# An antibody Fv against a Bifidobacteriaceae toxin

The target was a Bifidobacteriaceae toxin, or possibly one domain of it: MNIFPSALKHGITPEQSVYVVEHALKIYELDNDPLKLLYLGADDKGTLLEVIATQTKYGHTIIHSMKMRTQYKKLLNTKRR

The starting design paired heavy-chain and light-chain variable domains: VH: EVQLQQSGAELVKPGASVKLSCTASGFPIDAFYMHWVKQRPEQGLEWIGRISADSGKAKYDPKFQGKATITADTSSNTAYLQLSSLTSEDTAVYYCAREDLALYWGQGTTLTVSS VL: DIVLTQSQKFMSTSVGDRVSVTCKASQNILMMLAWYQQKPGQSPKALIYSADLRESGVPDRFTGSGSGTDFTLTISNVQSEDLAEYFCQQLLKSPYTFGGGTKLEIK

Predicted structure:
């Protein structure tokens, strides 16, 4: 898993972003050919994140990561687990 | 410093083909998707397509399939738009752009198709 | 294809005013919407990405809002240099279509 500098600009560490990609609560396919995915989930400390990854020359690459905005929280189940 | 430098204005005859270029500096194009957009005063902005310069794979708006061919050359860090069988409908400004979560645009190339 | 509708083609305002430019998508695009400013004789410039995230160097008087199908670009404390055409674009699904544009005139 590769991470672009753009994924760091909102203060989310590479480790937090990778954790969400590996343990996502919800995944949206935004487009294909090439693949682009939105991951919604929590990091290892329970912080909800939104993460975008796409195919690059380095393979599947995280290009955006930030604390989940309220609009995306509505897409998750309201029960915490 | 990130820049997209597009080729100069073109005046071409109907039925010809033209190849427009977009050279990037400050970033490698094979790490991003490169887009082409057409602008005419009465028709607004029309998305033509995009290319993954690494794979060479392009996607097009169906209305430009057969008209437009998008290619890239990673060794020269340049994306290209080729337009075939030109008509007066192809007279426009053509922009290249780099995709992140929005488009970051070049300066545009004016194409005039005139008999 | 996802159609983006900017219902007002022209808007007129005065320096110091607040204006809102709307963009309506024909289907849910999550938050995958960008706003661009095109000043006369210039190429478009990104103002807002991902519906409500401001690009670096863009004054904080430019604010994006909305999600799903209804999006707004709000310009507070309008300045004379805000004379431009404003476009929305969806970046959820190809073809990555644009709104028809809204021309802002400053009195």
């Amino acid at each position: 898993m590769n991470i672009f500098p753009s994924a760091l600009k909102h203060g989310i560490t590479p480790e937090q972003s990778v954790y969400v990609v590996e343990h996502a609560l919800k995944i949206y396919e935004l487009d294909n050919d090439p693949l682009k995915l939105l991951y919604l989930g929590a990091d290892d400390k329970g912080t909800l994140l939104e993460v975008i990854a796409t195919q690059t020359k380095y393979g599947h690459t995280i290009i955006h990561s930030m604390k989940m905005r309220t609009q995306y929280k509505k897409l998750l189940n309201t029960k915490r687990r | 410093e990130v820049q997209l430098q597009q080729s100069g204005a073109e005046l071409v005859k109907p039925g010809a083909s033209v190849k427009l270029s977009c050279t990037a500096s400050g970033f490698p194009i094979d790490a991003f998707y490169m887009h082409w957009v057409k602008q005419r005063p009465e028709q607004g902005l029309e998305w033509i397509g995009r290319i993954s310069a690494d794979s060479g794979k392009a996607k097009y708006d169906p209305k430009f399939q057969g008209k437009a061919t998008i290619t890239a050359d990673t060794s020269s860090n340049t994306a290209y738009l080729q337009l075939s069988s030109l008509t007066s409908e192809d007279t426009a400004v053509y922009y290249c752009a780099r995709e992140d979560l929005a488009l970051y645009w070049g300066q545009g190339t004016t194409l005039t198709v005139s008999s | 294809d996802i159609v983006l509708t900017q219902s007002q083609k022209f808007m007129s305002t005065s320096v110091g005013d607040r204006v809102s430019v709307t963009c309506k998508a024909s289907q849910n695009i999550l938050m995958m919407l960008a706003w661009y400013q095109q000043k006369p004789g210039q190429s478009p410039k990104a103002l807002i990405y991902s519906a409500d995230l401001r690009e670096s160097g863009v004054p904080d008087r430019f604010t994006g809002s909305g999600s799903g199908t209804d999006f707004t670009l709000t310009i507070s404390n309008v300045q004379s240099e805000d004379l431009a055409e404003y476009f929305c674009q969806q970046l959820l699904k190809s073809p990555y279509t644009f709104g028809g544009g809204t021309k802002l005139e400053i009195k």

The heavy chain met the toxin's loops around Phe4, Asp31 to Pro34, and Lys57, and reached Lys36 and His64 on its strands. The light chain covered toxin Lys9, His10, Leu30 and the stretch from Met66 to Tyr72. All structures and binding effects described here came from prediction, with no laboratory measurement behind them. Residues are numbered sequentially along each chain, rather than by an antibody convention.

## CDR-H1 and the Lys57 loop

The first mutant combined heavy-chain Ala31→Asp with light-chain Leu92→His and was predicted to be beneficial. Alanine had rested against toxin Phe4, whereas aspartate formed a salt bridge with toxin Lys57 and both packed against and hydrogen-bonded to Tyr58. In CDR-L3, histidine kept leucine's packing on toxin Leu30 and added a hydrogen bond to its backbone. Either could have supplied the gain, and both entered the working design.

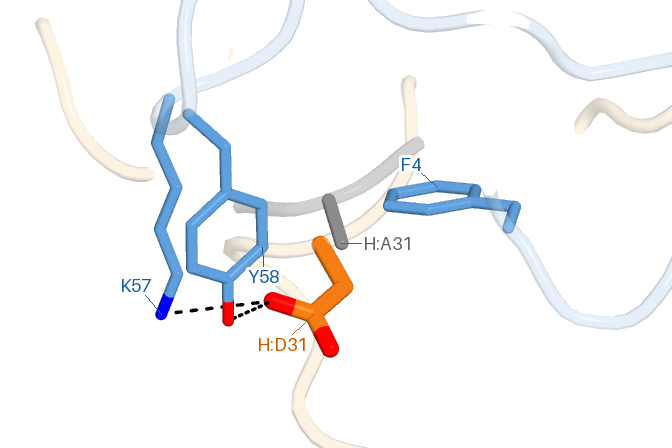
Heavy-chain Ala31→Asp near toxin Phe4, Lys57 and Tyr58, with the old side chain gray, the new one orange and the target blue. Throughout, dashed lines are the polar contacts of just the one model drawn; some don't hold up in repeat predictions, and the text doesn't count them.

## The light chain across Leu30, Arg69 and Tyr72

Heavy-chain Arg50→Glu with light-chain Met31→Tyr and Asp52→Tyr gave a large predicted loss. No reliable binding mode emerged, so only the old contacts offered clues. Arg50 had hydrogen-bonded to the backbone of toxin Asp33, Met31 had lain against toxin Arg69, Gln71 and Tyr72, and Asp52 had paired with that arginine. Charge reversal beside an acidic loop and crowding by the new rings were both plausible causes.

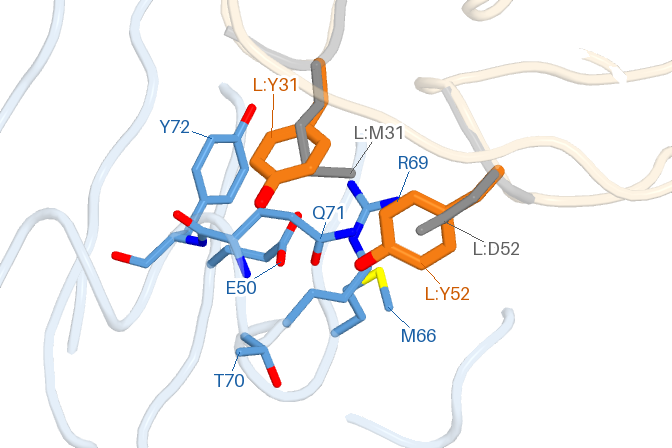
Light-chain Met31→Tyr and Asp52→Tyr laid onto the earlier pose, near toxin Met66, Arg69, Gln71 and Tyr72.

On its own, light-chain Leu53→Asn was disfavored by the calculation. This CDR-L2 leucine had packed against toxin Met66 and Arg69, which asparagine only grazed. Although light-chain Asp52 gained packing on Arg69, the patch apparently preferred a nonpolar side chain at 53.

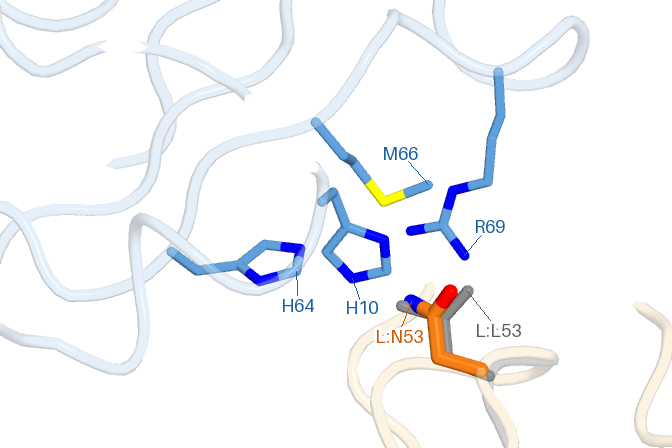
Light-chain Leu53→Asn beside toxin His10, His64, Met66 and Arg69.

A mutant carrying heavy-chain Leu101→Ser and light-chain Leu30→Ala and Tyr49→His was expected to be a much weaker binder. The model could not place it with confidence. The heavy-chain leucine had covered toxin His64, the light-chain leucine had covered Tyr72, and the framework tyrosine had hydrogen-bonded to toxin Lys9 and His10. Shortening both leucines probably cost buried surface.

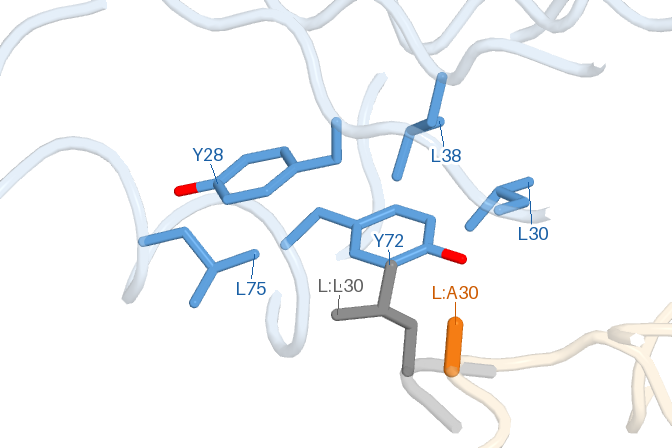
Light-chain Leu30→Ala near toxin Leu30, Leu38, Tyr72 and Leu75.

Light-chain Leu30→Gln with Tyr49→Asn was predicted to be severely deleterious. Again there was no trustworthy pose. Glutamine would have put an amide on the hydrophobic surface around toxin Tyr72, and asparagine might have fallen short of toxin Lys9 and His10, but their effects could not be separated.

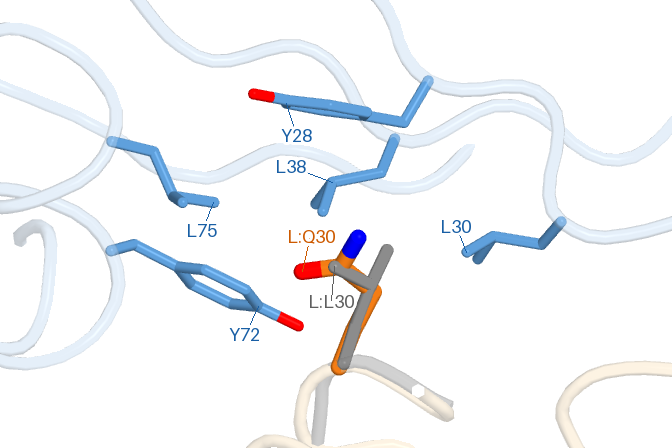
Light-chain Leu30→Gln near toxin Tyr28, Leu38, Tyr72 and Leu75.

## The Asp31 loop and the central strands

Light-chain Lys93→Arg, in CDR-L3, was predicted to be neutral. Both long, basic side chains lay against toxin Asp31 without forming a salt bridge, and the working design kept lysine.

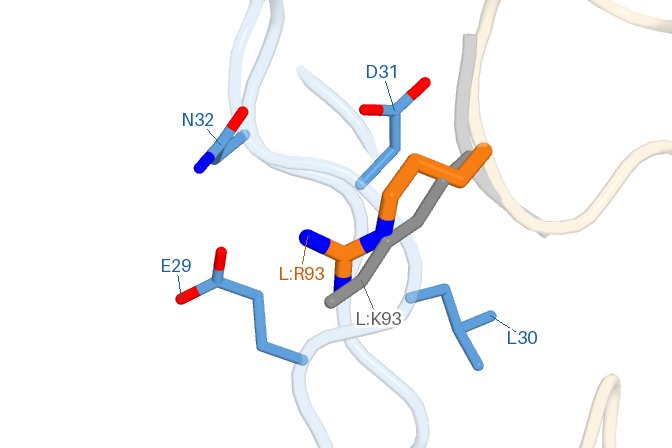
Light-chain Lys93→Arg beside toxin Glu29 through Asn32.

The light-chain combination Tyr49→Lys, Leu91→Ile and Tyr96→Leu brought no clear predicted change and was left behind. Lys49 exchanged tyrosine's hydrogen bonds for a like charge near toxin Lys9, Ile91 brushed toxin Lys36, and Leu96 lost the hydrogen bond to toxin Asp31. Heavy-chain Arg50 and Lys59 may have compensated, since the arginine gained a salt bridge to Asp31 and both gained hydrogen bonds to toxin Asn32. This tolerance at 49 pointed toward light-chain Leu30 in the earlier losses, without proving it responsible.

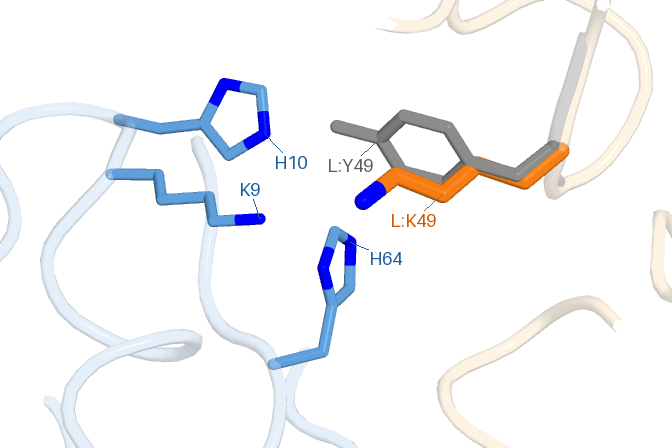
Light-chain Tyr49→Lys near toxin Lys9, His10 and His64.

Heavy-chain Asp100→Ser with light-chain Met32→Lys and Asp52→Glu was strongly disfavored by the calculation. Its position on the toxin was uncertain. Asp100 had only skimmed toxin Ser6, and glutamate preserved the charge facing toxin Arg69, albeit with longer reach. Met32 had packed against toxin Leu30 and Ile52, so burying a charge there was my main suspect.

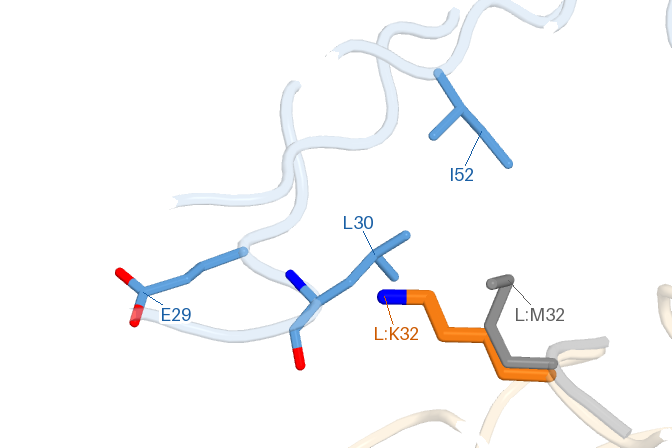
Light-chain Met32→Lys laid onto the earlier pose, near toxin Glu29, Leu30 and Ile52.

The single mutation heavy-chain Leu101→Lys was predicted to be very harmful. The CDR-H3 packing on toxin His64 gave way to a positive charge near toxin Lys9, suggesting repulsion on top of lost hydrophobic contact. Light-chain Leu30 gained toxin Leu75, but light-chain hydrogen bonds to toxin His10 and Arg69 disappeared, as did heavy-chain Asp31's packing on toxin Tyr58.

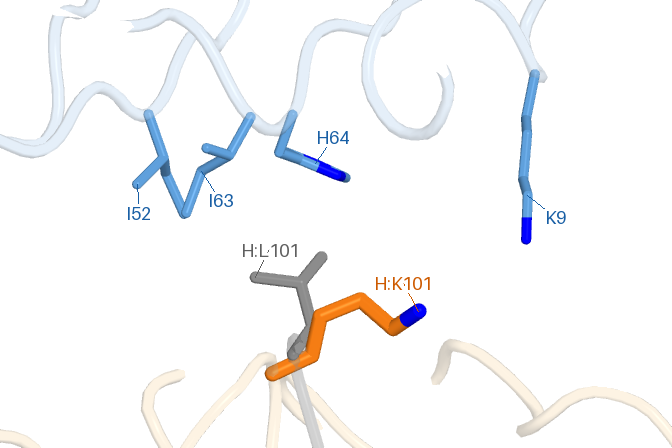
Heavy-chain Leu101→Lys among toxin Lys9, Ile52, Ile63 and His64.

## Around Phe4, Pro34 and their neighbors

Heavy-chain Phe32→Tyr and Ser52→Asn with light-chain Leu91→Thr yielded a predicted gain. None of the old residues had held a steady contact. Tyr32 now packed on toxin Phe4, Thr91 lightly touched toxin Lys36, and Asn52 remained unengaged, while light-chain Leu53 picked up toxin His10. The added packing might have helped, but no mutation could be credited alone. All three joined the working design.

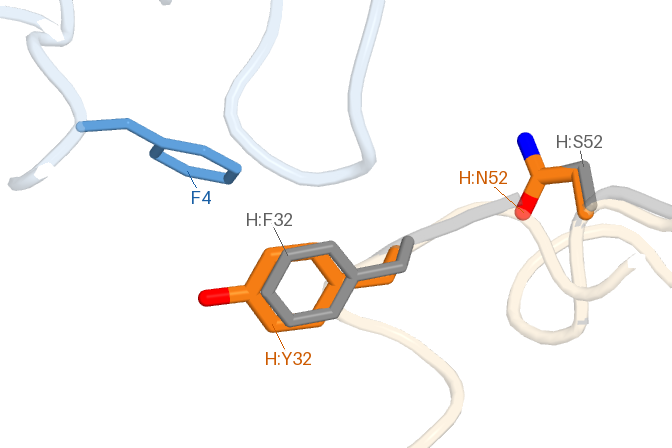
Heavy-chain Phe32→Tyr and Ser52→Asn, shown with toxin Phe4.

Heavy-chain Tyr33→Leu was favored by the calculation and carried forward. Leucine kept the packing on toxin Pro34 but gave up a hydrogen bond to the Gln55 backbone. Heavy-chain Arg50 gained one to the toxin Asn32 backbone, and light-chain Lys93 loosened from toxin Asp31. Perhaps the smaller side chain let the loop around Pro34 settle more comfortably.

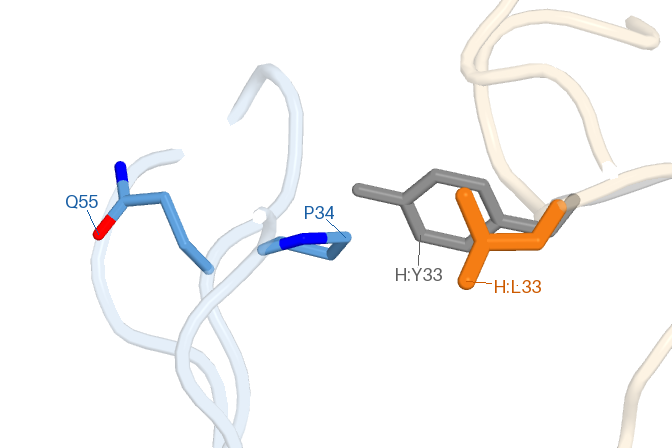
Heavy-chain Tyr33→Leu beside toxin Pro34 and Gln55.

Together, heavy-chain Tyr32→Glu and Asp54→Tyr and light-chain His92→Leu were predicted to be neutral, leaving the working design unchanged. Glu32 scarcely reached toxin Phe4, Tyr54 lay against toxin Lys57 as aspartate had, and Leu92 kept the packing on toxin Leu30 without the hydrogen bond. Neither that bond nor the aromatic contact with Phe4 appeared essential.

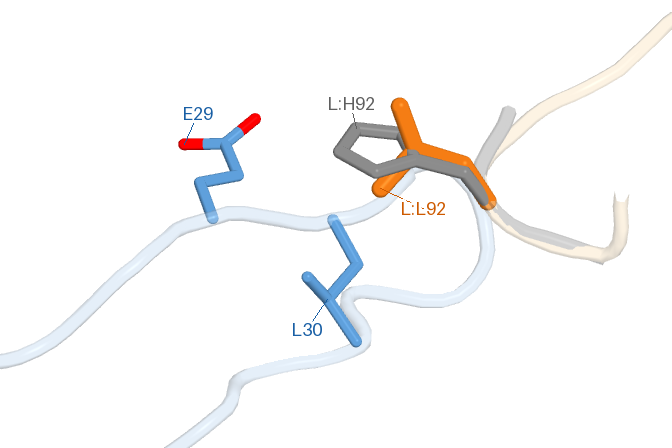
Light-chain His92→Leu beside toxin Glu29 and Leu30.

Heavy-chain Arg50→Ser and Leu101→Tyr with light-chain Lys93→Phe made a mutant expected to be a weaker binder. Tyr101 stayed on toxin His64 and hydrogen-bonded to Ser6 and the Ile63 backbone, and Phe93 spread across toxin Glu29 to Asp31. Ser50, however, lost arginine's salt bridge to toxin Asp31 and its backbone bonds to Asn32 and Asp33. That loss may have outweighed the additions, although packing on toxin Phe4, Ile52 and Tyr58 also slipped.

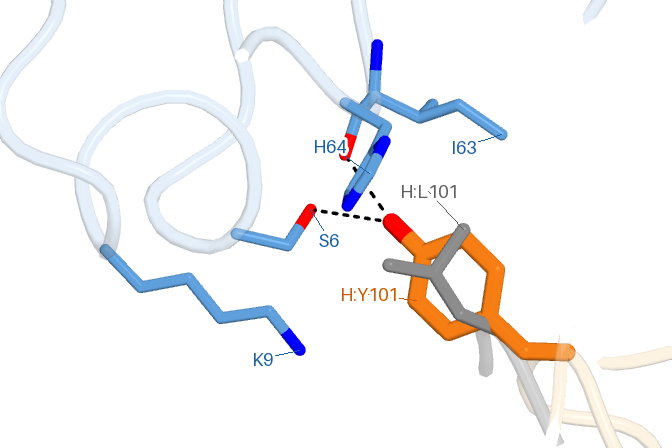
Heavy-chain Leu101→Tyr near toxin Ser6, Lys9, Ile63 and His64.

Heavy-chain Tyr32→Ala with light-chain Tyr96→Asn was predicted to be harmless, though no improvement, and was set aside. The contacts with toxin Phe4 and Asp31, respectively, vanished, suggesting that neither tyrosine bore much load.

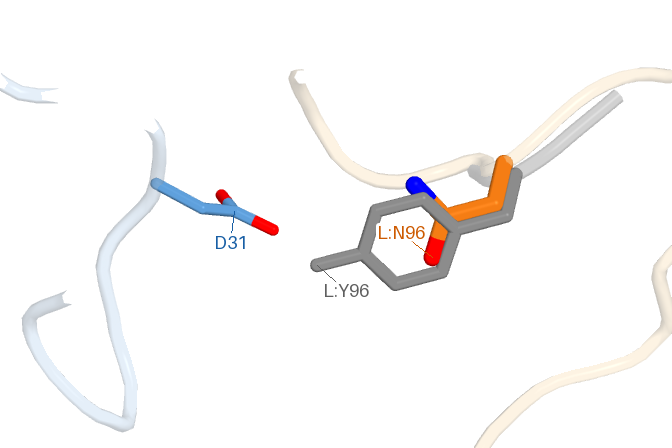
Light-chain Tyr96→Asn beside toxin Asp31.

## The rim from Lys57 to Arg69

For heavy-chain Asp31→Glu with light-chain Tyr49→Arg, the calculation showed little preference, and neither was retained. Glutamate lost the salt bridge to toxin Lys57 but packed against it and still hydrogen-bonded to Tyr58. Arginine kept tyrosine's bond to toxin His10 while bringing a like charge near Lys9, which again seemed tolerable from this framework position.

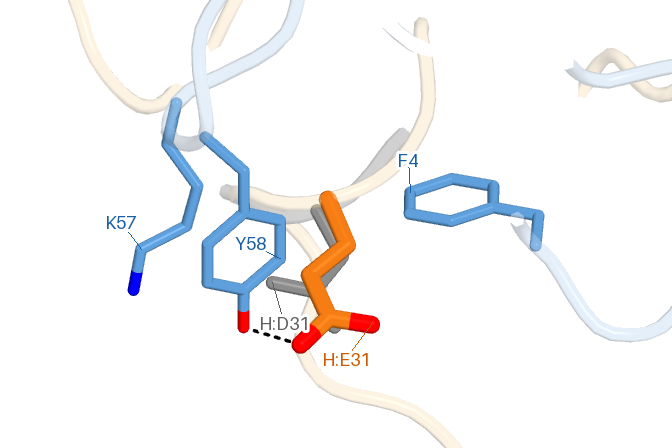
Heavy-chain Asp31→Glu near toxin Phe4, Lys57 and Tyr58.

A predicted loss followed heavy-chain Tyr32→Phe and Leu33→Ile with light-chain Asp52→Leu. The heavy-chain replacements still packed on toxin Phe4 and Pro34, whereas Leu52 forfeited the salt bridge and made only glancing contact with toxin Arg69 and Gln71. The missing charge pair was the likeliest cause, though it was not isolated.

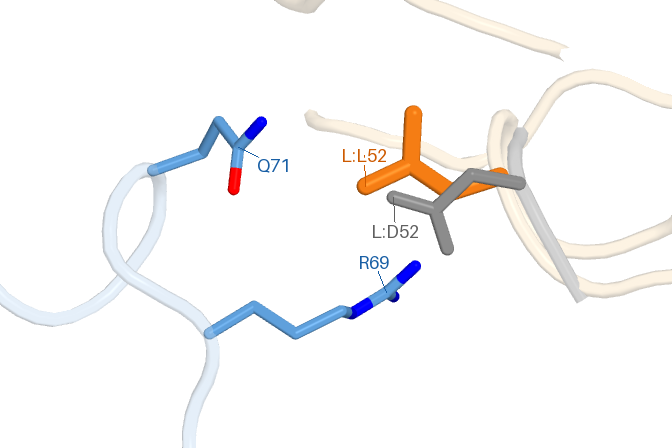
Light-chain Asp52→Leu beside toxin Arg69 and Gln71.

Heavy-chain Leu33→Tyr with light-chain His92→Leu was predicted to be deleterious. Tyrosine regained its bond to the toxin Gln55 backbone, and Leu92 lost histidine's bond to toxin Leu30. Meanwhile heavy-chain Arg50 let go of the toxin Asn32 and Asp33 backbone, and heavy-chain Glu99 lost its salt bridge to toxin Lys36. Since Leu92 had been tolerated in another combination and Tyr33→Leu had been favored alone, the tyrosine was probably responsible.

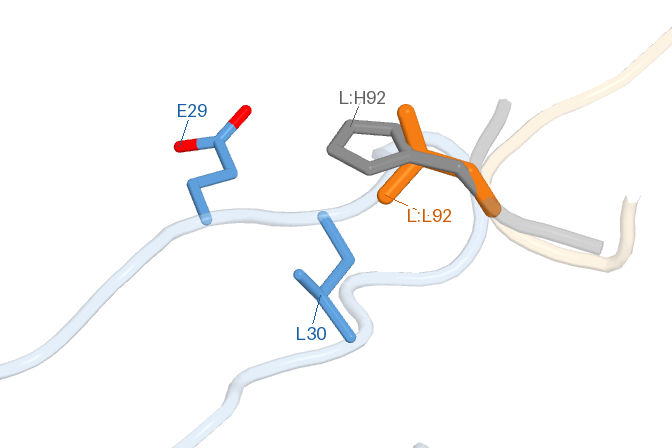
Light-chain His92→Leu next to toxin Glu29 and Leu30.

## The whole interface

The best design carried heavy-chain Ala31→Asp, Phe32→Tyr, Tyr33→Leu and Ser52→Asn, plus light-chain Leu91→Thr and Leu92→His. It had a confidently modelled interface and was expected to be a much stronger binder than the starting Fv.

Its sequence was: VH: EVQLQQSGAELVKPGASVKLSCTASGFPIDDYLMHWVKQRPEQGLEWIGRINADSGKAKYDPKFQGKATITADTSSNTAYLQLSSLTSEDTAVYYCAREDLALYWGQGTTLTVSS VL: DIVLTQSQKFMSTSVGDRVSVTCKASQNILMMLAWYQQKPGQSPKALIYSADLRESGVPDRFTGSGSGTDFTLTISNVQSEDLAEYFCQQTHKSPYTFGGGTKLEIK

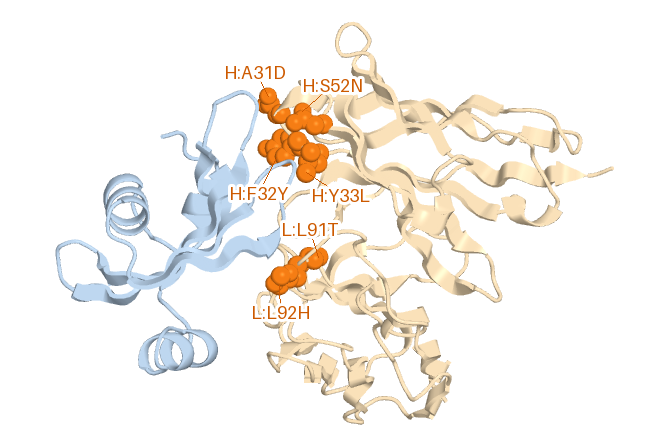
The final complex, with the toxin pale blue, the Fv pale orange and side chains that differ from the start as orange spheres.

The predictions favored nonpolar packing across the toxin's exposed hydrophobic surface. Single mutations supported leucine at heavy-chain 33 against toxin Pro34, heavy-chain 101 against Ile63 and His64, and light-chain 53 against Met66 and Arg69. Combined mutations suggested keeping light-chain Leu30 and Met31 around toxin Tyr72, and light-chain Met32 against toxin Leu30 and Ile52.

Around that packing, the favored designs matched the toxin's charges, although these pairs were never tested singly. Heavy-chain Arg50 and Lys59 faced the acidic Asp31 loop, heavy-chain Asp30 and Asp31 faced toxin Lys57, heavy-chain Glu99 met Lys36, and light-chain Asp52 met Arg69. Heavy-chain 32 and 54 and light-chain 91, 92, 93 and 96 appeared more forgiving, and light-chain 49 accepted long basic residues.

The calculations argued most directly against lysine at heavy-chain 101, asparagine at light-chain 53 and tyrosine at heavy-chain 33. They also counseled caution with small or polar residues at light-chain 30, a charge at light-chain 32, and replacement of heavy-chain Arg50 or light-chain Asp52.